Scientist: The target is a type III secretion system SseB-like protein from Micrococcales. Its site is mostly loops, mixing basic, acidic and nonpolar side chains with exposed backbone. How does a binder complement such varied chemistry?

The target sequence is MEGTEIAADDAAFRSDSLASALEAQDTVAVALALRNDGVIVPLLDVEGPVQVRVFRRGDADKYMLLLFSSAATYVTMVPEESDHRVLKYDAATLLEFLQQNVGVLEAVWFDVAGPHAMQAAPEDVIAALELPRAE

The starting minibinder is GKVTIRFFFRDEEQAEKMKEYAEGYKEDYPEFTARLYYPEKSVPEENAVYYLIVTVSKKDFEENLEEFNRLIEEDAEKYPAFGAFVDAPFIQ

Structure prediction before any mutation:
Amino acid sequence: MEGTEIAADDAAFRSDSLASALEAQDTVAVALALRNDGVIVPLLDVEGPVQVRVFRRGDADKYMLLLFSSAATYVTMVPEESDHRVLKYDAATLLEFLQQNVGVLEAVWFDVAGPHAMQAAPEDVIAALELPRAE
Amino acid sequence: GKVTIRFFFRDEEQAEKMKEYAEGYKEDYPEFTARLYYPEKSVPEENAVYYLIVTVSKKDFEENLEEFNRLIEEDAEKYPAFGAFVDAPFIQ
């Protein structure tokens, strides 16, 4: 899948419910937004299979996964860059990605570049996504 | 190649002090850069984030890991940065 350069306000590349949940700092609302909508995932600007962009602390062996409520909040984090690639992951895709990579992830951050950042343990996000739906 | 280190601050004065401290690294690392990015004027003060973007050659970073880990892990906390990350390879 190719990454895309996108307009920051494109509805396909934002989750208003996640942004609202983060503004409220409401972890239950965040989980619901992830389950019912999605999250913006930054990509490396390379050809070939989708490659999720990750970060780390110093020379640490594990990575930080930075996820965003919108392409705009991601673009703010990388102010020196002019080209940006993102995808929007739905709940099933995010869960599969986290399960495949939990062994190499130290933390998940939501909107680290925005005013309402929230950190979560990868295991807690997985657990939230695995909860049975009411009904 | 180069290594990019990103520091995030909620306070302008602390970001500027950290930038000033980091610029001392240019004495030992000629390719080292530090640039502070400011939020747009329309962003309310309570929502402002300041970004200190540091680059250093991959060679210098790898040969001096302990020093750069100290910058990232210990020194950034003194100002404090609320985030300090190194760009890393992808995962699938």

Colleague: All the structures and binding outcomes here come from computation, not experiment. Each variant is built on and compared with the baseline, the best design so far.

Scientist: What about changing the binder's D to N at position 87 and F to D at position 90?

Colleague: Binder D87 forms a salt bridge with target R53, and F90 rests against target L44 and Q51. Predicted affinity falls. N87 only grazes R53, while D90 keeps the same neighbors. Losing a charge pair and placing an acid beside leucine could both contribute.

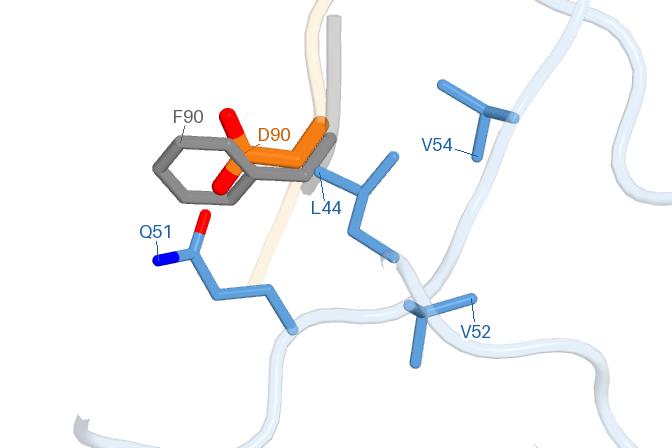
F to D at position 90, with the old side chain gray, the new one orange, and target L44, Q51, V52 and V54 blue. The close-ups each come from a single predicted structure, whose polar contacts are dashed; the text counts only contacts that most of the models share.

Scientist: And Y to R at position 51, with A to E at position 88?

Colleague: Y51, on binder strand 3, contacts target T76, M77, P79 and A113. Binder loop residue A88 shares a backbone hydrogen bond with target V54. This variant ranks higher and becomes the baseline. R51 hydrogen-bonds to the target's T76 backbone, while E88 makes little contact. Binder R6 and R10 also gain bonds to target backbone, so arginines satisfying exposed carbonyls may explain the gain.

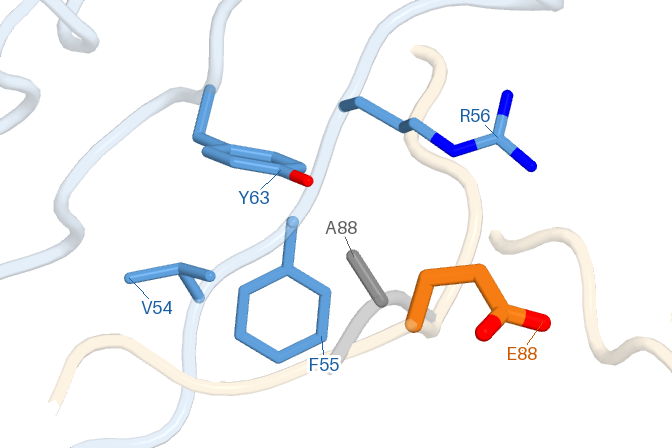
A to E at position 88, beside target V54, F55, R56 and Y63.

Scientist: How about F to M at position 8, I to S at position 72 and P to T at position 89?

Colleague: Binder F8 covers target M77, V112 and A113, I72 meets target G58, and P89 brushes target L44. The variant ranks lower. S72 bonds to the G58 backbone and T89 leans on L44, but M8 retains only M77. Reduced nonpolar coverage may outweigh the additions.

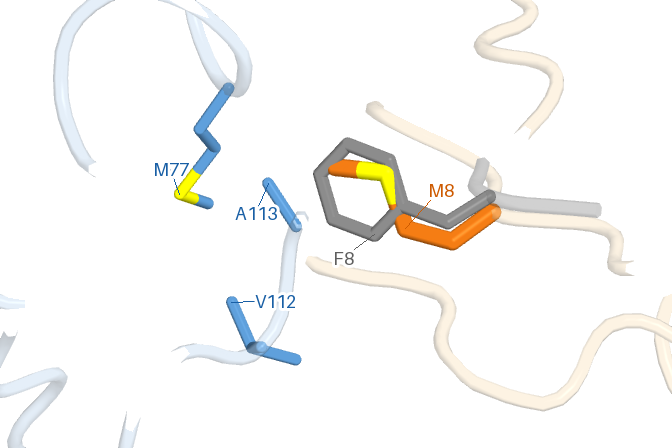
F to M at position 8, near target M77, V112 and A113.

Scientist: What of E to R at position 73, F to L at position 82 and E to D at position 88?

Colleague: Binder E73 lies near the like-charged target D59, while F82 and E88 only skim the target. The predicted effect is negative. R73 makes little contact, L82 has no steady partner, and D88 gains a salt bridge to target R56. Binder R10 loses its bond to target G114, but the contacts give no clear explanation.

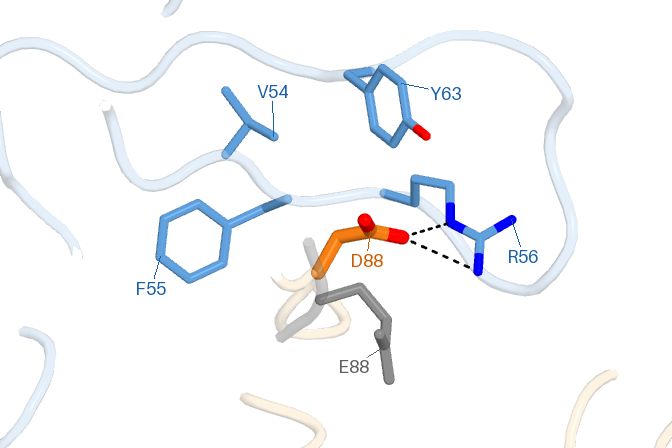
E to D at position 88, beside target V54, F55, R56 and Y63.

Scientist: Take V to A at position 54, K to L at position 58 and F to V at position 85.

Colleague: Binder V54 and K58 have no stable target contacts. F85, on strand 4, touches target F55, M64, L66, W109 and V112. Predicted affinity rises, and all three mutations join the baseline. V85 keeps only F55, while A54 and L58 remain off the interface. Contacts don't explain this, though valine's preference for strands might play a part.

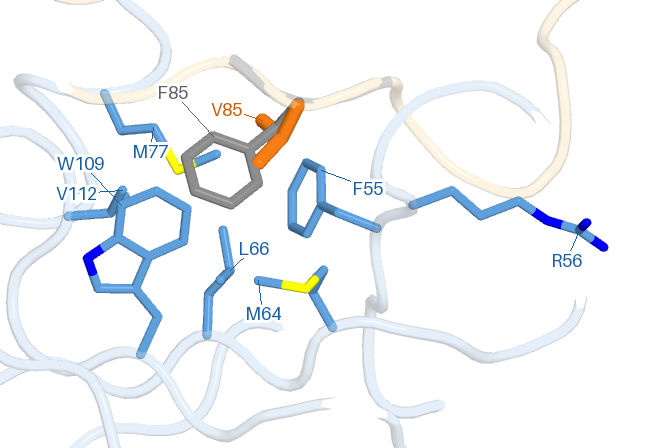
F to V at position 85, with target F55, M64, L66, W109 and V112.

Scientist: What follows from E to L at position 73, V to A at position 85 and D to N at position 87?

Colleague: Binder E73 touches target R57, V85 touches target F55, and D87 pairs with target R53. The variant ranks far lower. The binder shifts, with L73 and A85 keeping those partners and N87 hydrogen-bonding to R53. A neutral amide may be a poor substitute for the charge.

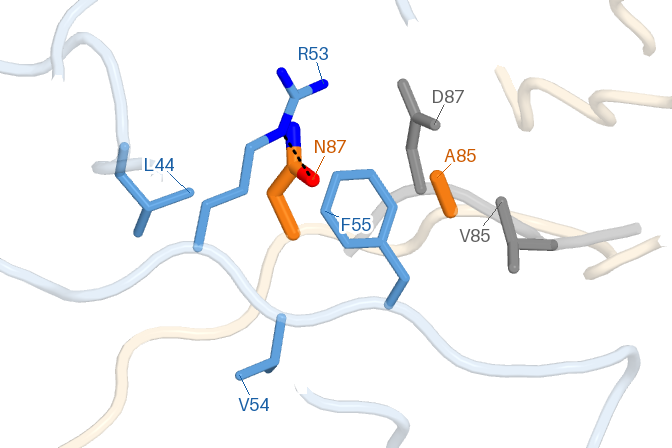
D to N at position 87 and V to A at position 85, near target R53 and F55, with the old binder overlaid on the new pose.

Scientist: And S to G at position 42, with E to A at position 88?

Colleague: Binder S42 has no steady contact, and in this baseline E88 forms a salt bridge with target R56. Predicted affinity is about the same, so the baseline stays. G42 remains uninvolved, and A88 recovers the backbone bond to target V54, perhaps offsetting the lost bridge.

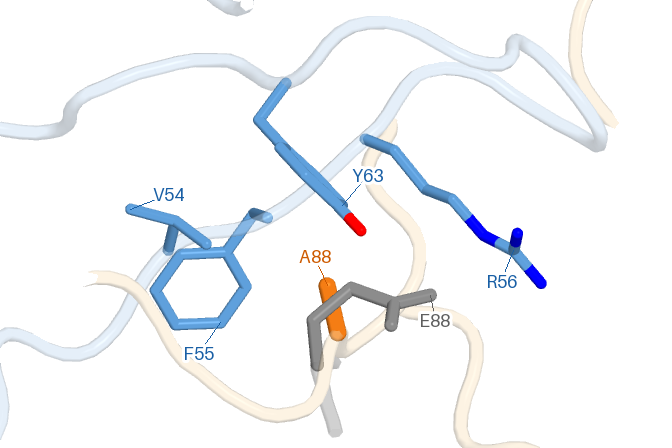
E to A at position 88, beside target V54, F55, R56 and Y63.

Scientist: What if E to A at position 88 comes with V to I at position 43?

Colleague: Binder V43 sits off the interface, while E88 lies against target V54, R56 and Y63. The ranking is essentially unchanged. I43 finds no partner, and A88 keeps those neighbors, suggesting that the charge is dispensable.

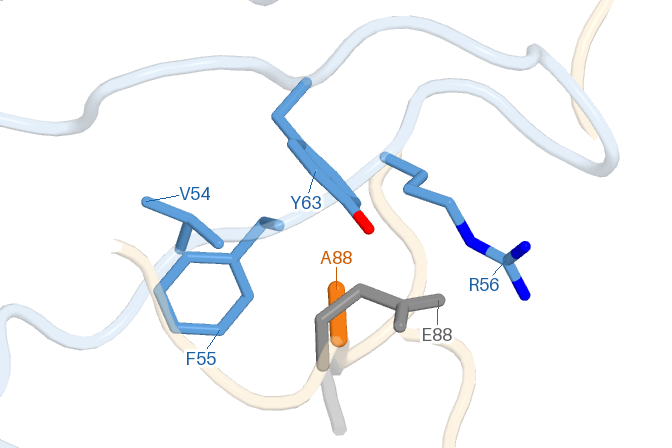
E to A at position 88, with target V54, F55, R56 and Y63.

Scientist: Consider R to A at position 51, F to Y at position 82 and P to G at position 89.

Colleague: Binder R51 bonds to target T76, F82 grazes the area around target W109, and P89 has no steady partner. These mutations are expected to hurt. In a shifted pose, A51 meets target A113, Y82 bonds to target E106, and G89 makes only glancing contacts. The new bond may not repay the loss of arginine's.

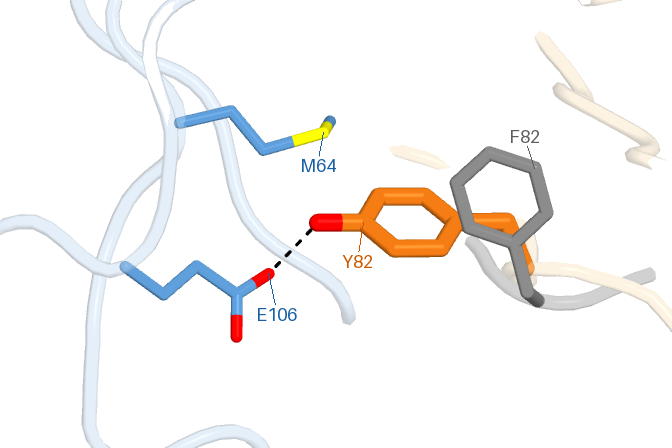
F to Y at position 82, near target M64 and E106, with the old binder overlaid on the new pose.

Scientist: How do F to R at position 82, D to L at position 87 and E to D at position 88 fare?

Colleague: Binder F82 makes light contact, while D87 and E88 pair with target R53 and R56. Predicted affinity falls sharply. The binder moves, R82 and D88 lack stable contacts, and L87 just brushes target V54. Since alanine is tolerated at 88, losing the bridge from 87 seems the likelier cost, though it isn't isolated.

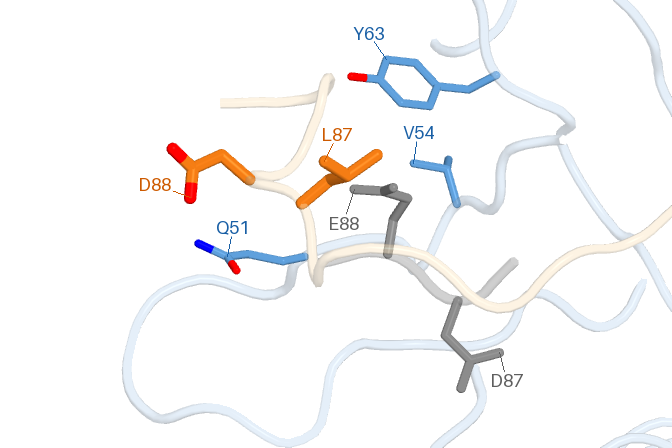
E to D at position 88 and D to L at position 87, with target Q51, V54 and Y63 and the old binder overlaid on the new pose.

Scientist: What about Y to K at position 37, R to A at position 51 and E to D at position 88?

Colleague: Binder Y37 lies against target P79 and E80, R51 against target T76 and P79, and E88 against target R56. This is strongly disfavored by the calculation. D88 keeps the salt bridge, but K37 retains only P79 and A51 hardly reaches it. A looser hold around that proline is a plausible cause.

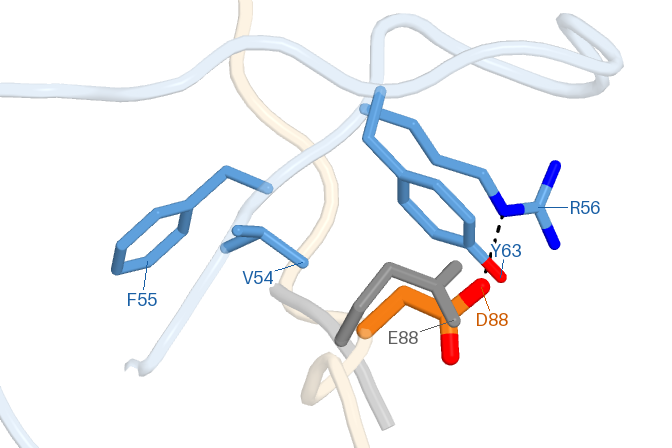
E to D at position 88, near target V54, F55, R56 and Y63.

Scientist: And V to L at position 49, with R to Q at position 51?

Colleague: Binder V49 sits on target A113 and G114, and R51 bonds to the target's T76 backbone. The variant ranks much lower. Q51 preserves that bond, but L49 loses G114 and the pose changes. Either the bond alone is insufficient, or the larger leucine may fit this target loop poorly.

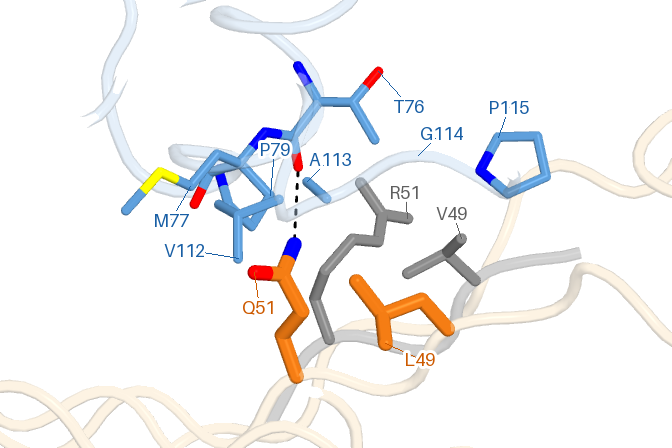
R to Q at position 51 and V to L at position 49, near target T76, M77, P79, A113 and G114.

Scientist: What happens with E to P at position 45 and E to A at position 88?

Colleague: Binder E45 has no lasting contact, and E88 pairs with target R56. The predicted effect is roughly neutral, leaving the baseline in place. P45 stays off the interface, and A88 again bonds to the target's V54 backbone, possibly in compensation.

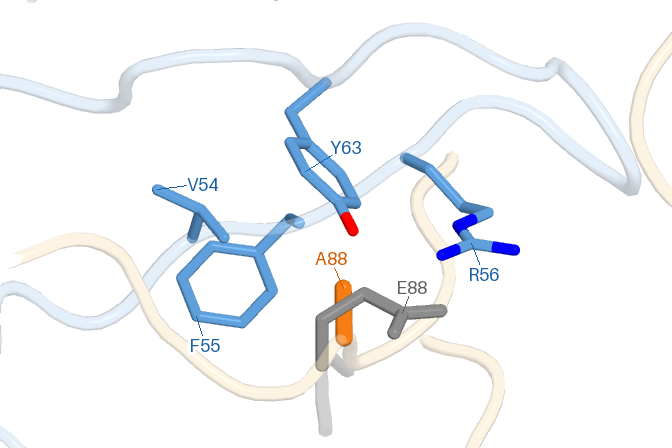
E to A at position 88, alongside target V54, F55, R56 and Y63.

Scientist: Take R to E at position 6 and R to M at position 51.

Colleague: R6, on binder strand 1, forms salt bridges with target E80 and E81 and bonds to the target's M77 backbone, as R51 does to T76. The predicted effect is strongly negative. No reliable pose emerges. Presumably E6 repels the target's acids, and methionine cannot donate the side-chain hydrogen bond.

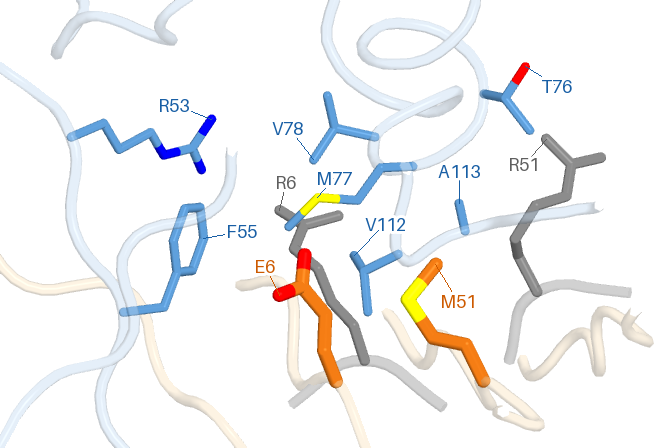
R to E at position 6 and R to M at position 51, with target R53, T76, M77 and V78.

Scientist: How about F to W at position 8 and P to Q at position 89?

Colleague: Binder F8 occupies the patch formed by target M77, V112 and A113, while P89 has no regular partner. Predicted affinity falls steeply. The binder's placement is too uncertain to read contacts, but tryptophan may be too bulky there.

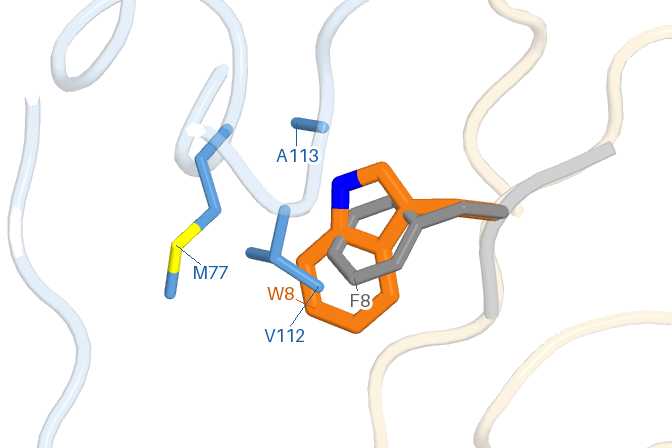
F to W at position 8, with target M77, V112 and A113.

Scientist: And F to A at position 8, with R to V at position 10?

Colleague: Beside F8's patch, binder R10 bonds to the target's G114 backbone and rests on P115. The pair is expected to hurt greatly. The binder shifts, A8 reaches only target A113, and V10 has no steady contact. Both replacements are probably too short.

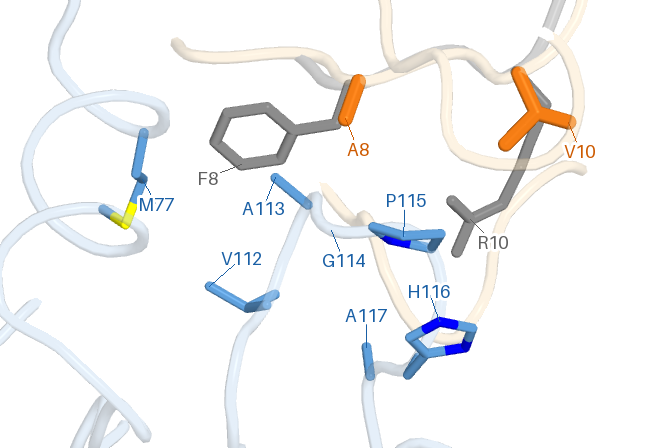
F to A at position 8 and R to V at position 10, near target M77, V112, A113, G114 and P115.

Scientist: What of F to R at position 8 and A to E at position 84?

Colleague: Binder F8 covers that same nonpolar patch, and A84 lightly touches target R57 and W109. The variant ranks far lower, and no dependable arrangement is found. Burying a charge against nonpolar side chains could be the problem.

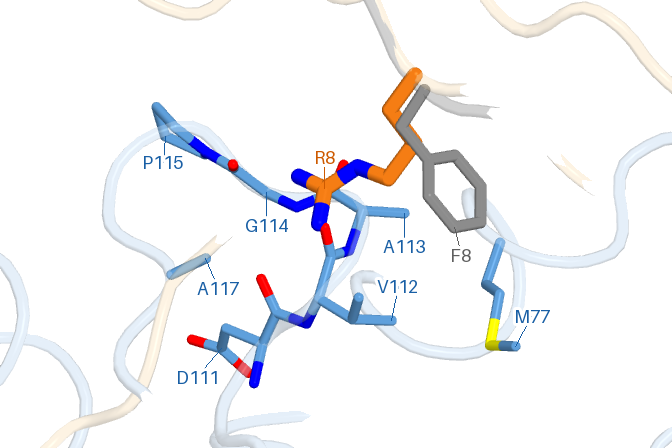
F to R at position 8, near target M77, V112 and A113, with the variant overlaid on the earlier pose.

Scientist: Consider T to H at position 4 and N to R at position 69.

Colleague: Binder T4 grazes target E80. N69, on helix 3, contacts target G58 and bonds to the D59 backbone. The calculation strongly disfavors this variant. H4 still grazes E80, while R69 touches D59 without the bond or the G58 contact. A short polar group may suit this loop better than a long, positive one.

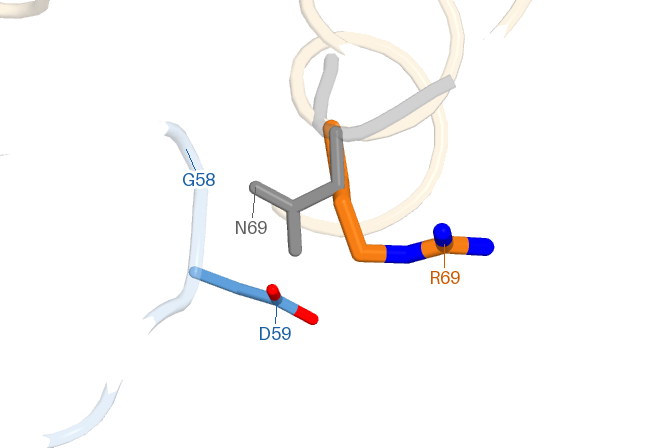
N to R at position 69, beside target G58 and D59.

Scientist: What about R to D at position 6, F to L at position 8 and E to I at position 88?

Colleague: Binder R6 pairs with target E80 and E81, F8 covers the patch at target M77, and E88 pairs with target R56. Predicted affinity falls a long way. There is no trustworthy pose to inspect, but acid facing acid and the missing ring are plausible causes.

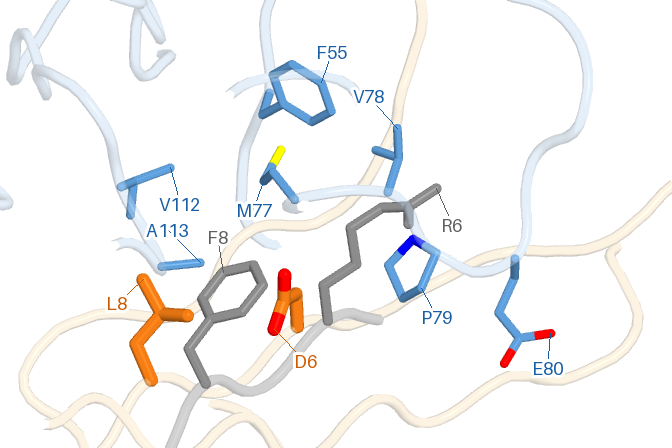
R to D at position 6 and F to L at position 8, with target M77, E80, V112 and A113.

Scientist: Which design comes out best overall?

Colleague: The one carrying Y to R at position 51, V to A at position 54, K to L at position 58, F to V at position 85 and A to E at position 88. It ranks far higher than the start, and its interface is predicted with confidence.

Its sequence is GKVTIRFFFRDEEQAEKMKEYAEGYKEDYPEFTARLYYPEKSVPEENAVYRLIATVSLKDFEENLEEFNRLIEEDAEKYPAFGAVVDEPFIQ

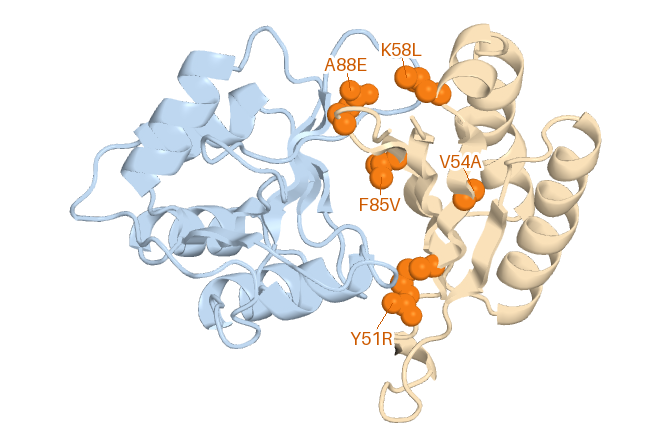
The final complex, with the target pale blue, the binder pale orange and side chains that differ from the start as orange spheres.

Scientist: So what does this target want from a binder?

Colleague: The mutations come in groups, so individual roles are inferred. The predictions favor binder R6 facing target E80 and E81, and binder D87 facing target R53. They favor F8 on the target's M77, V112 and A113 patch, with hydrogen bonds to target backbone from binder R10, R51 and N69. The preferred design also keeps Y37 against target P79 and compact valines at binder positions 49 and 85. Position 88 accepts glutamate or alanine.

They disfavor variants that put an acid at binder position 6, remove the charge at 87, replace R51, or exchange F8 for something smaller, bulkier, more flexible or charged. An added contact or salt bridge does not by itself mean higher predicted affinity.